Lecture notes: a minibinder on a tetratricopeptide repeat protein

The surface covered here belongs to a tetratricopeptide repeat protein from Cytophagales, a target built of stacked helix pairs. The binder is a 63-residue minibinder with three helices and a loop-like C-terminal tail.

Target sequence: MVACAPSEQELYDAGIIELRKGEFKTAIENFDRILEENPNHFDALNARGVAYFELQKWDDAIVNFKAAMKQDSVSYKPYLNLGNAYLEKEEFKDAVVNYNMASALDLNQTDIYYNRGLALLGMEEYEDALLDFDNALRVDPNQALVHFNRGKALVGNNDPLEAINALHRSVSLDDTNGAAFYLLGITEMSALNKVDEGCAHLQQALQLGYNEAQEWIDEFCSSDS

Starting binder sequence: MKKLFELFREAVNADPGDGEKRLKAIVEALKAIIEEIDEIEDKKPFSERQRLRRYKAKSVDDD

This is the structural model for those sequences.
């Protein structure tokens, strides 16, 4: 009964289906079977790296992405994936290095700009982060999270008034980000002295489950306190 | 949190006639708030952080 022995393509296709379903351990088992017979299989190495990444096994993911790079050094995918793994480890310099390579290999990846901007923001390189966020917004200006993190970078770059503009755009595009309402409210209260507007935004953050807003509301928004 | 409230009050009550000093105090307070936000985000489940960061590891089939 040899009908139970899947081909390399069948193993790969099953592994990708399992990745899409979130069955990461099962996906790895299928990719392992490919790599036992073909240890230099680029697609299986990269895909196994993705499965490890989704399991939050950053070092195992990095090993696989580096092995994929040795097989195809001009594919942007393992560089982007390495950048993401380093970003999750808060190894921001290594993240930027790999995002630079991914960007050089494929200039149309909006997520490369945004993710590199996040790494630069983590390094407190605010001007460079703003350049990347602006590039992401040129491709698609309707990205609430890009506007939110641009707001953080603008604060860091000593421009809280423009940060308010960025944060307003963020919450107008996506009204579910409690952290964005929280930062917007506090910035309005401080930089614009708009206590009523700031308090309304803090209440919205609280309603979204951002409970850190409660102490600010109690301290600065209650006339009964 | 009490330190953040003190920074905030100092920033809001800074002398309007010294715009540079007032701006620095506001930015210092807001940077501390951003640091708090980042710490909270770091504690979130990975699936939530992926949604917030929009990055996605790629396979060949995602072309």
């Amino acid at each position: 009964m040899v009908a139970c022995a899947p081909s390399e393509q069948e193993l790969y296709d099953a592994g990708i289906i399992e990745l899409r379903k979130g069955e990461f351990k099962t996906a790895i088992e299928n990719f392992d079977r490919i790599l036992e017979e073909n240890p230099n299989h680029f697609d299986a190495l990269n895909a196994r790296g993705v499965a490890y990444f989704e399991l939050q096994k950053w070092d195992d993911a990095i090993v696989n992405f580096k092995a994929a790079m040795k097989q195809d050094s001009v594919s942007y995918k393992p560089y982007l994936n390495l950048g993401n793994a380093y970003l999750e480890k808060e190894e921001f310099k290594d993240a930027v290095v790999n995002y630079n390579m991914a960007s050089a290999l494929d200039l149309n990846q909006t997520d490369i700009y945004y993710n590199r901007g996040l790494a630069l923001l983590g390094m407190e390189e605010y001007e460079d982060a703003l350049l990347d966020f602006d590039n992401a917004l040129r491709v698609d200006p309707n990205q609430a999270l890009v506007h939110f993190n641009r707001g953080k970078a603008l604060v860091g770059n000593n421009d809280p008034l423009e940060a308010i503009n960025a944060l307003h755009r963020s919450v107008s595009l996506d009204d579910t980000n409690g952290a964005a309402f929280y930062l917007l409210g506090i910035t309005e209260m401080s930089a614009l002295n708009k206590v009523d507007e700031g308090c309304a935004h803090l209440q919205q953050a609280l309603q979204l489950g951002y409970n850190e807003a409660q102490e600010w509301i109690d301290e600065f928004c209650s006339s009964d306190s | 949190m009490k330190k953040l409230f003190e920074l905030f009050r100092e920033a809001v009550n800074a002398d309007p006639g010294d715009g540079e000093k007032r701006l620095k105090a506001i930015v210092e307070a807001l940077k501390a708030i951003i640091e708090e936000i980042d710490e909270i985000e770091d504690k979130k489940p990975f699936s939530e952080r992926q949604r917030l960061r929009r990055y996605k590891a790629k396979s060949v089939d995602d072309d």

Three patches of the target matter. One, around Ile186, Ser190, Trp216 and Phe220, meets binder helix 1 and part of helix 2. A middle patch, around Lys152, Val155, Tyr182 and Leu183, meets helix 2. The third, from Ile16 and Val50 to Lys77, Leu80, Glu88 and Asp111, meets helix 3 and the tail. Both the structures and the direction of every change in binding come from computation, and no experiment has checked them. Each mutant was built on the incumbent, the best design so far, and compared with it.

The first mutant carried arginine in place of Ile34 and tryptophan in place of Glu41, both in helix 2. The result was a large predicted loss, and the incumbent stayed. Ile34 had packed against the target's Lys152, Val155 and Leu183, while Glu41 only came near Ala179. The mutant's binding pose was too uncertain to compare contacts. Arginine probably suited position 34 poorly, since it puts a positive charge near Lys152, but the two mutations were not separated.

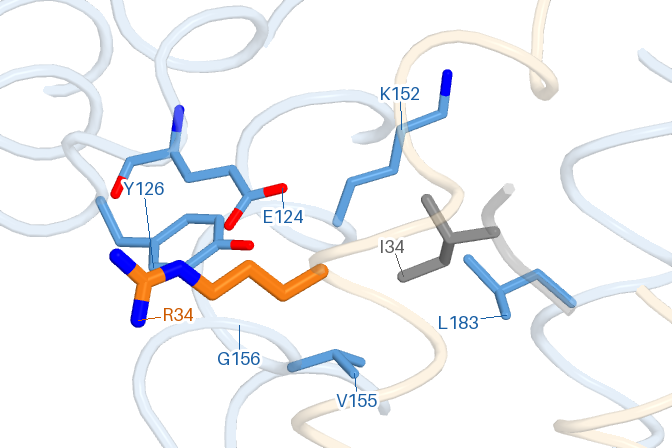
Arginine in place of Ile34, laid onto the earlier design's pose, with the old side chain gray, the new one orange and target residues including Lys152, Val155 and Leu183 blue. The close-ups each come from a single predicted structure, whose polar contacts are dashed; the text follows the consensus of the predictions, so the two can differ.

Next came arginine in place of Gln50, in helix 3, and serine in place of Ala57, in the tail. There was no clear predicted change, so neither mutation was kept. Gln50 lost its hydrogen bond to target Glu54, and residue 57 lost its packing on Val50 and Asn81. Binder Val60 gained contacts with Leu19 and Val50, which may have made up for this.

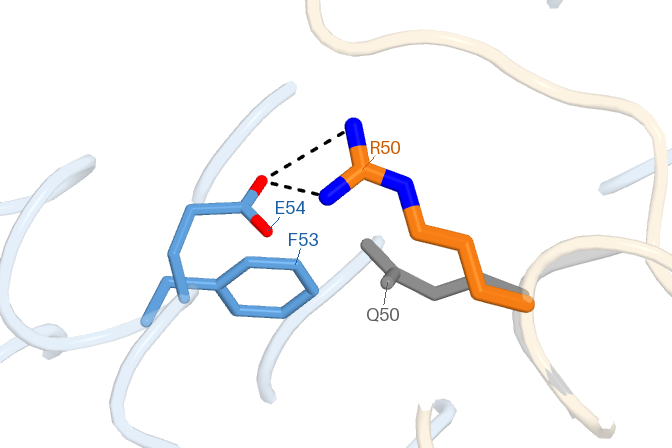
Arginine in place of Gln50, with target residues Phe53 and Glu54.

Another mutant combined glycine in place of Phe5, tryptophan in place of Val27, glutamine in place of Ser59 and glutamate in place of Asp63. It brought a predicted loss and was dropped. Phe5 had packed on Glu215, Trp216, Glu219 and Phe220; glycine, with no side chain to offer, left almost nothing there. Trp27 and Gln59 both formed new hydrogen bonds, but Glu63 lost the salt bridge that Asp63 had made with Lys77. The missing aromatic ring is a likely contributor, not a proven cause.

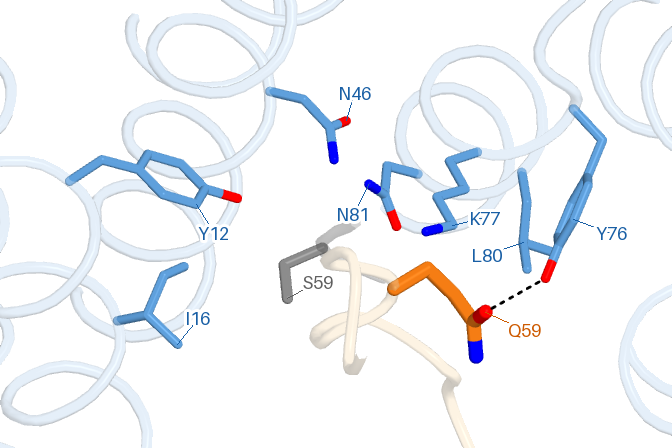
Glutamine in place of Ser59, with target residues including Asn46, Tyr76, Lys77 and Leu80.

Four mutations then arrived together: tryptophan in place of Ile33, tyrosine in place of Ile34, phenylalanine in place of Glu36 and serine in place of Lys56. This was a large predicted loss, and the incumbent stood. Ile33 had packed on Tyr182, Ile186 and Trp216, and Glu36 had hydrogen-bonded to Tyr182. Again the pose was too uncertain to show what replaced these contacts. Three larger aromatic side chains may simply have been too bulky for this stretch of helix 2.

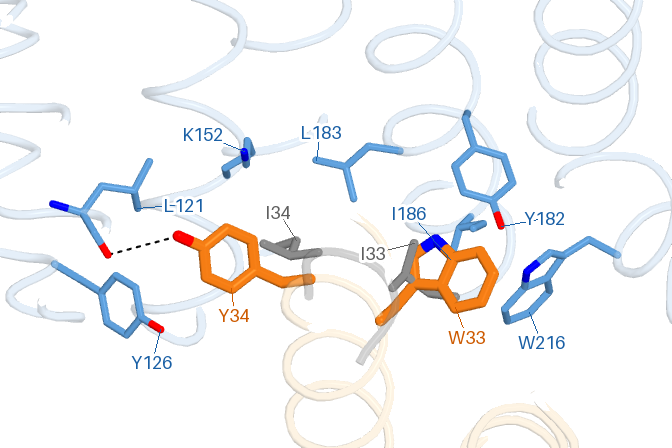
Tryptophan in place of Ile33 and tyrosine in place of Ile34, with target residues including Lys152, Tyr182, Leu183 and Trp216.

The following mutant had tyrosine in place of Leu30 and histidine in place of Tyr55. A large predicted loss followed, and both were discarded. Tyr30 gained a hydrogen bond to Ser190 but gave up Leu30's packing on Ile186 and Thr187. His55 kept the hydrogen bond to Glu88 and lost contact with Phe53. Trading a greasy side chain for a larger, partly polar one may have hurt at position 30, though the contacts alone hardly explain so large a drop.

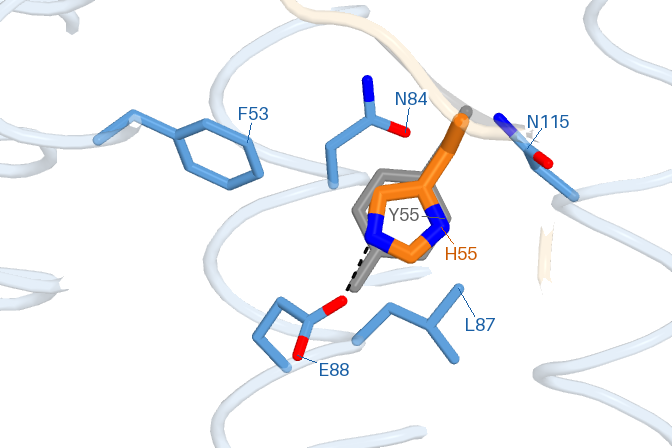
Histidine in place of Tyr55, with target residues including Phe53, Leu87, Glu88 and Asn115.

Lysine in place of Arg9, phenylalanine in place of Leu52, asparagine in place of Lys58 and leucine in place of Asp63 were tried as a set. The prediction showed no clear change, and the incumbent was retained. Lys9 kept the salt bridge with Glu219, as its equal charge would suggest. Asn58 lost every steady contact, while Phe52 and Leu63 found new nonpolar neighbors. The pose also shifted, so gains and losses cannot be matched one to one.

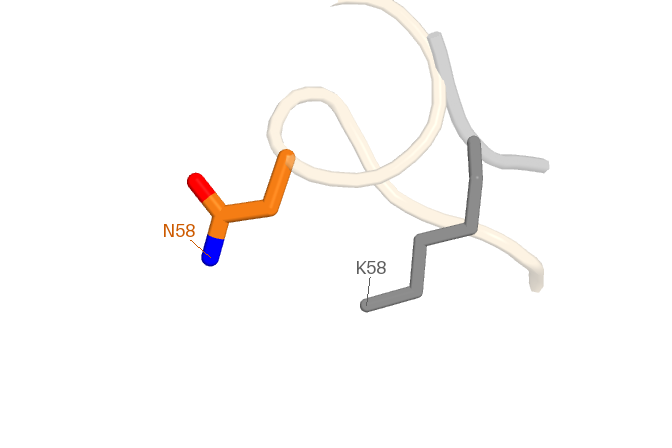
Asparagine in place of Lys58, with the old binder laid onto the new pose and no target residue close enough to be drawn.

Valine in place of Ala14 and phenylalanine in place of Ser59 made up another mutant. It gave a predicted gain and became the incumbent. Residue 14 touched nothing on the target before or after. At 59, the backbone hydrogen bond to Lys77 remained, and the new ring packed on Ile16, Leu19 and Val50. Burying an aromatic side chain among these nonpolar residues is the likelier source of the gain, although the two mutations were not tested apart.

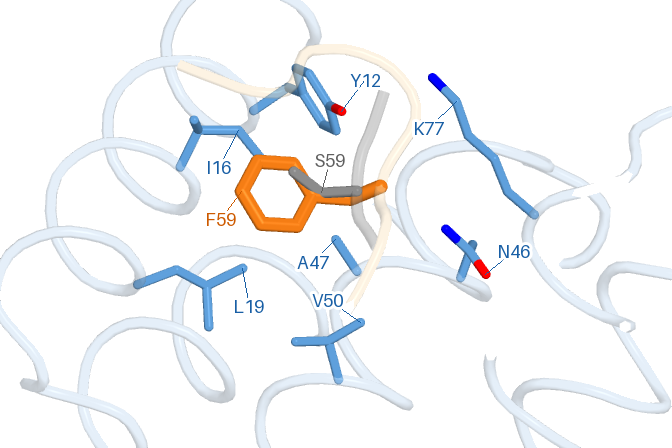
Phenylalanine in place of Ser59, with target residues including Ile16, Leu19, Val50 and Lys77.

On this design, asparagine replaced Leu23, histidine replaced Asp42, tryptophan replaced Arg54 and aspartate replaced Ala57. The outcome was a predicted loss, and none was carried forward. His42 exchanged a like-charge clash with Glu90 for a hydrogen bond, and Trp54 packed on Asp111 and Tyr114. Against that, Asn23 largely lost Pro160, and Asp57 lost Val50. Placing a charge where a small nonpolar residue had met valine probably did not help.

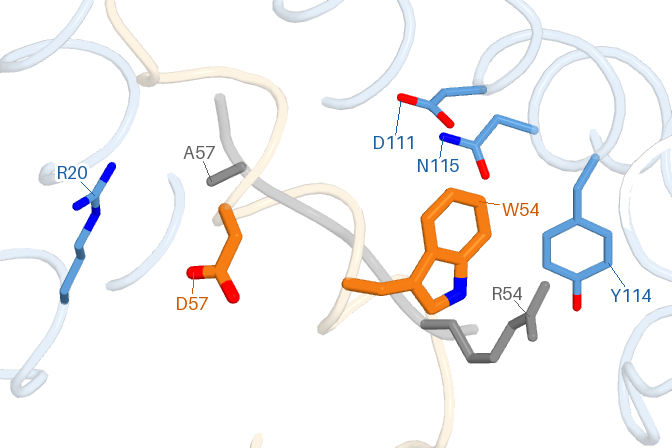
Tryptophan in place of Arg54 and aspartate in place of Ala57, with the old binder laid onto the new pose and target residues Arg20, Asp111, Tyr114 and Asn115.

Glutamate in place of Gln50 was then paired with arginine in place of Lys58. A predicted loss resulted, leaving the incumbent unchanged. Glu50 lost the hydrogen bond to target Glu54, plausibly because like charges repel. Arg58 gained a salt bridge with Asp111 but lost its backbone hydrogen bonds to Asn46 and Asn81, so either mutation could be at fault.

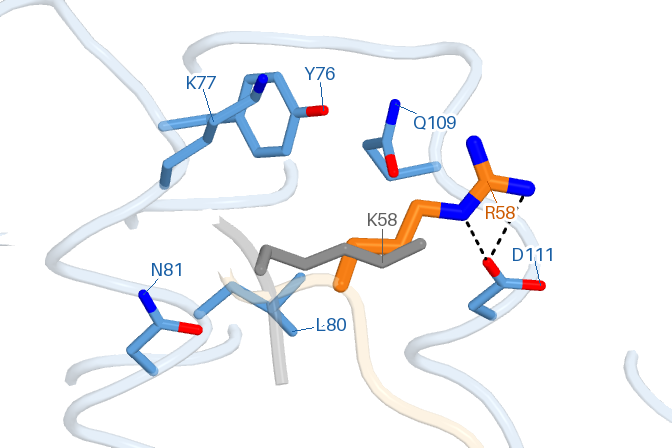
Arginine in place of Lys58, with target residues including Lys77, Leu80 and Asp111.

The next mutant joined glutamate in place of Ile40, glycine in place of Arg54, valine in place of Tyr55 and arginine in place of Lys58. It earned a predicted gain and became the incumbent. Arg58 kept the backbone hydrogen bonds and the packing on Lys77 and Leu80, and added a hydrogen bond to Tyr76 and a salt bridge with Asp111. Val55 held on to Asn84 and Leu87 but lost Phe53 and Glu88. Gly54 gave up most of its contacts, and Glu40 sat near like-charged Glu212. Arg58's added polar contacts offer the clearest reason, though the credit remains shared.

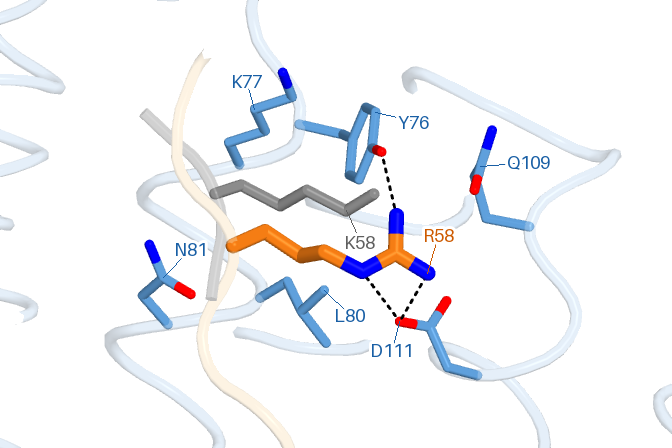
Arginine in place of Lys58, with target residues including Tyr76, Lys77, Leu80 and Asp111.

Asparagine in place of Phe8, tyrosine in place of Arg9, tyrosine in place of Lys31 and valine in place of Glu36 followed. The result was a large predicted loss, and the incumbent held. Asn8 kept Trp216 and hydrogen-bonded to Ser190, but lost Ile186, Met189 and Phe220. Tyr9 lost the salt bridge with Glu219, and Val36 the hydrogen bond to Tyr182. A small polar side chain is a poor substitute for phenylalanine in such a nonpolar patch, which probably accounts for part of the drop.

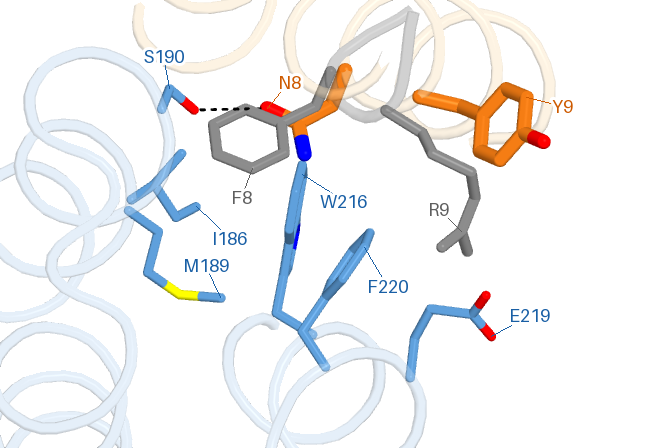
Asparagine in place of Phe8 and tyrosine in place of Arg9, with target residues including Ile186, Trp216, Glu219 and Phe220.

Histidine in place of Gln50 and threonine in place of Phe59 came next. Together they produced a predicted loss and were set aside. His50 traded the hydrogen bond to Glu54 for packing on Leu118. Thr59 kept Ile16 and Val50 but lost Leu19 and Arg20, as its smaller size would suggest.

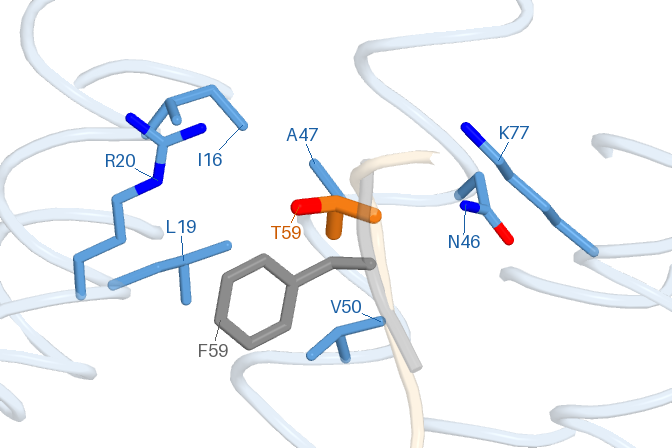
Threonine in place of Phe59, with target residues including Ile16, Leu19, Arg20 and Val50.

Another set put tyrosine in place of Asp38, histidine in place of Leu52, lysine in place of Arg58 and tyrosine in place of Asp61. The prediction was a loss, and the incumbent stayed. Tyr61 gained broad packing, including Leu19 and Val50. Tyr38, however, lost the salt bridge with Lys152, having no negative charge to pair with it, and Lys58 kept only its salt bridge with Asp111.

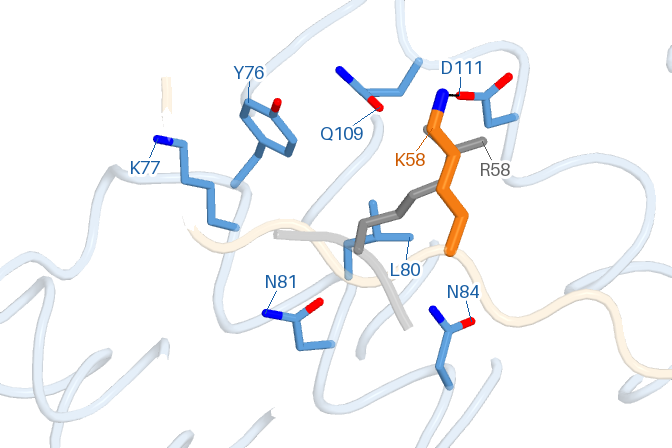
Lysine in place of Arg58, with target residues including Tyr76, Lys77, Leu80 and Asp111.

Histidine in place of Arg49 and proline in place of Ala57 gave no clear predicted change and were not adopted. His49 formed a hydrogen bond to Glu88, while Pro57 kept the packing on Val50 and Phe53. With contacts so little altered, a flat result is unsurprising.

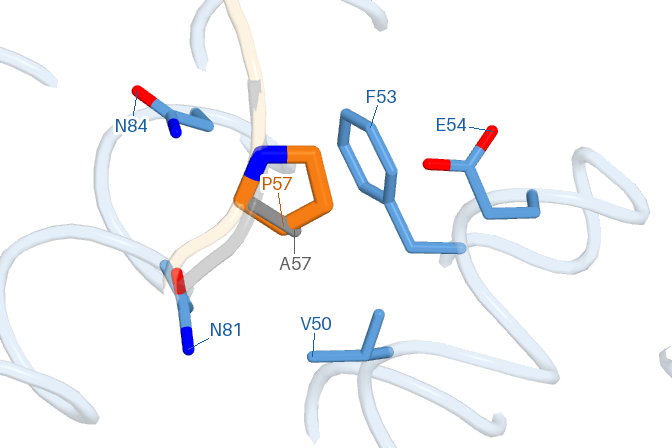
Proline in place of Ala57, with target residues including Val50, Phe53 and Asn81.

Methionine in place of Val12, arginine in place of Lys31, lysine in place of Glu40 and leucine in place of Arg58 were combined next. This was a predicted loss, and all four were dropped. Met12 and Arg31 kept their neighbors, and Lys40 even formed a salt bridge with Glu212. Leu58 still packed on Leu80 but lost the hydrogen bonds and the salt bridge with Asp111, which an uncharged side chain cannot make. That is the most visible cost.

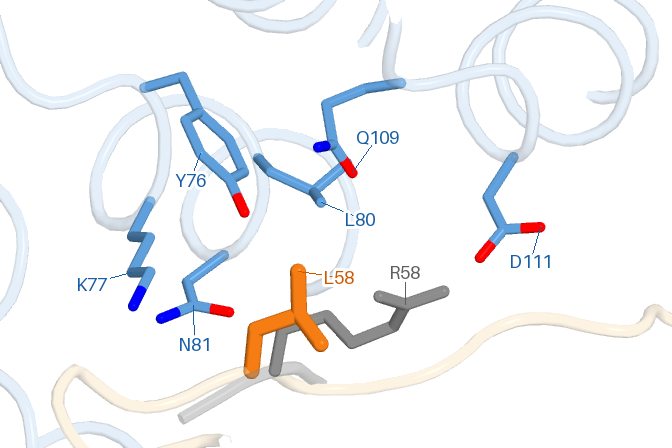
Leucine in place of Arg58, with target residues including Tyr76, Lys77, Leu80 and Asp111.

Valine in place of Ile26, leucine in place of Ile37, glycine in place of Ala57 and tryptophan in place of Asp63 formed another mutant. It suffered a large predicted loss, and the incumbent remained. Val26 and Leu37 still packed on the target, though Leu37 lost Leu183. Gly57 lost Val50 and Phe53, and Trp63 lost both the hydrogen bond to Tyr76 and the salt bridge with Lys77. Removing the negative charge beside Lys77 may have contributed, but the size of the drop is not fully explained.

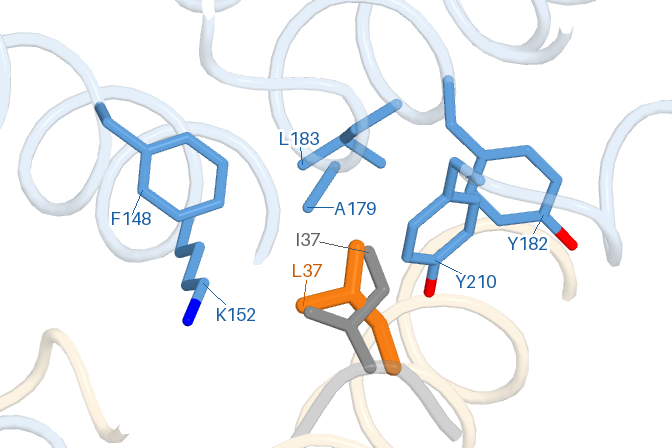
Leucine in place of Ile37, with target residues including Lys152, Ala179, Tyr182 and Leu183.

The best design overall was therefore the incumbent with Val14, Glu40, Gly54, Val55, Arg58 and Phe59, a large predicted gain over the start.

Final binder sequence: MKKLFELFREAVNVDPGDGEKRLKAIVEALKAIIEEIDEEEDKKPFSERQRLRGVKARFVDDD

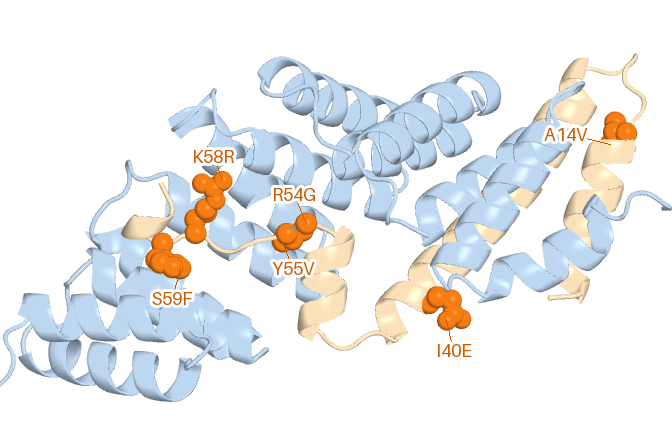
The whole final complex, target pale blue and binder pale orange, with the side chains that differ from the start as orange spheres.

What does this target want from a binder? The predictions favor nonpolar side chains along the helices: phenylalanine at 5 and 8 against Trp216 and Phe220, leucine at 30, and isoleucine at 33 and 34 against Ile186, Val155 and Leu183. Every replacement tried at these positions came with a predicted loss, though always alongside other mutations. A positive charge at 9 suits Glu219, and lysine served there as well as arginine in contacts. Asp38 pairs with Lys152, and Gln50 with Glu54; a negative charge at 50 is best avoided.

In the tail, position 59 favors a large aromatic side chain among Ile16, Leu19 and Val50. Position 58 favors arginine, provided it keeps its backbone hydrogen bonds as well as reaching Asp111; arginine there also appeared in a losing pair. Position 57 tolerates small residues such as serine or proline, while aspartate and glycine appeared only in losing sets. Asp63 offers a charge to Lys77, but leucine in a mixed set cost nothing clear, so that preference is weaker. The predictions advise against polar or oversized side chains in the nonpolar helix patches, and against giving up charge pairs without a replacement.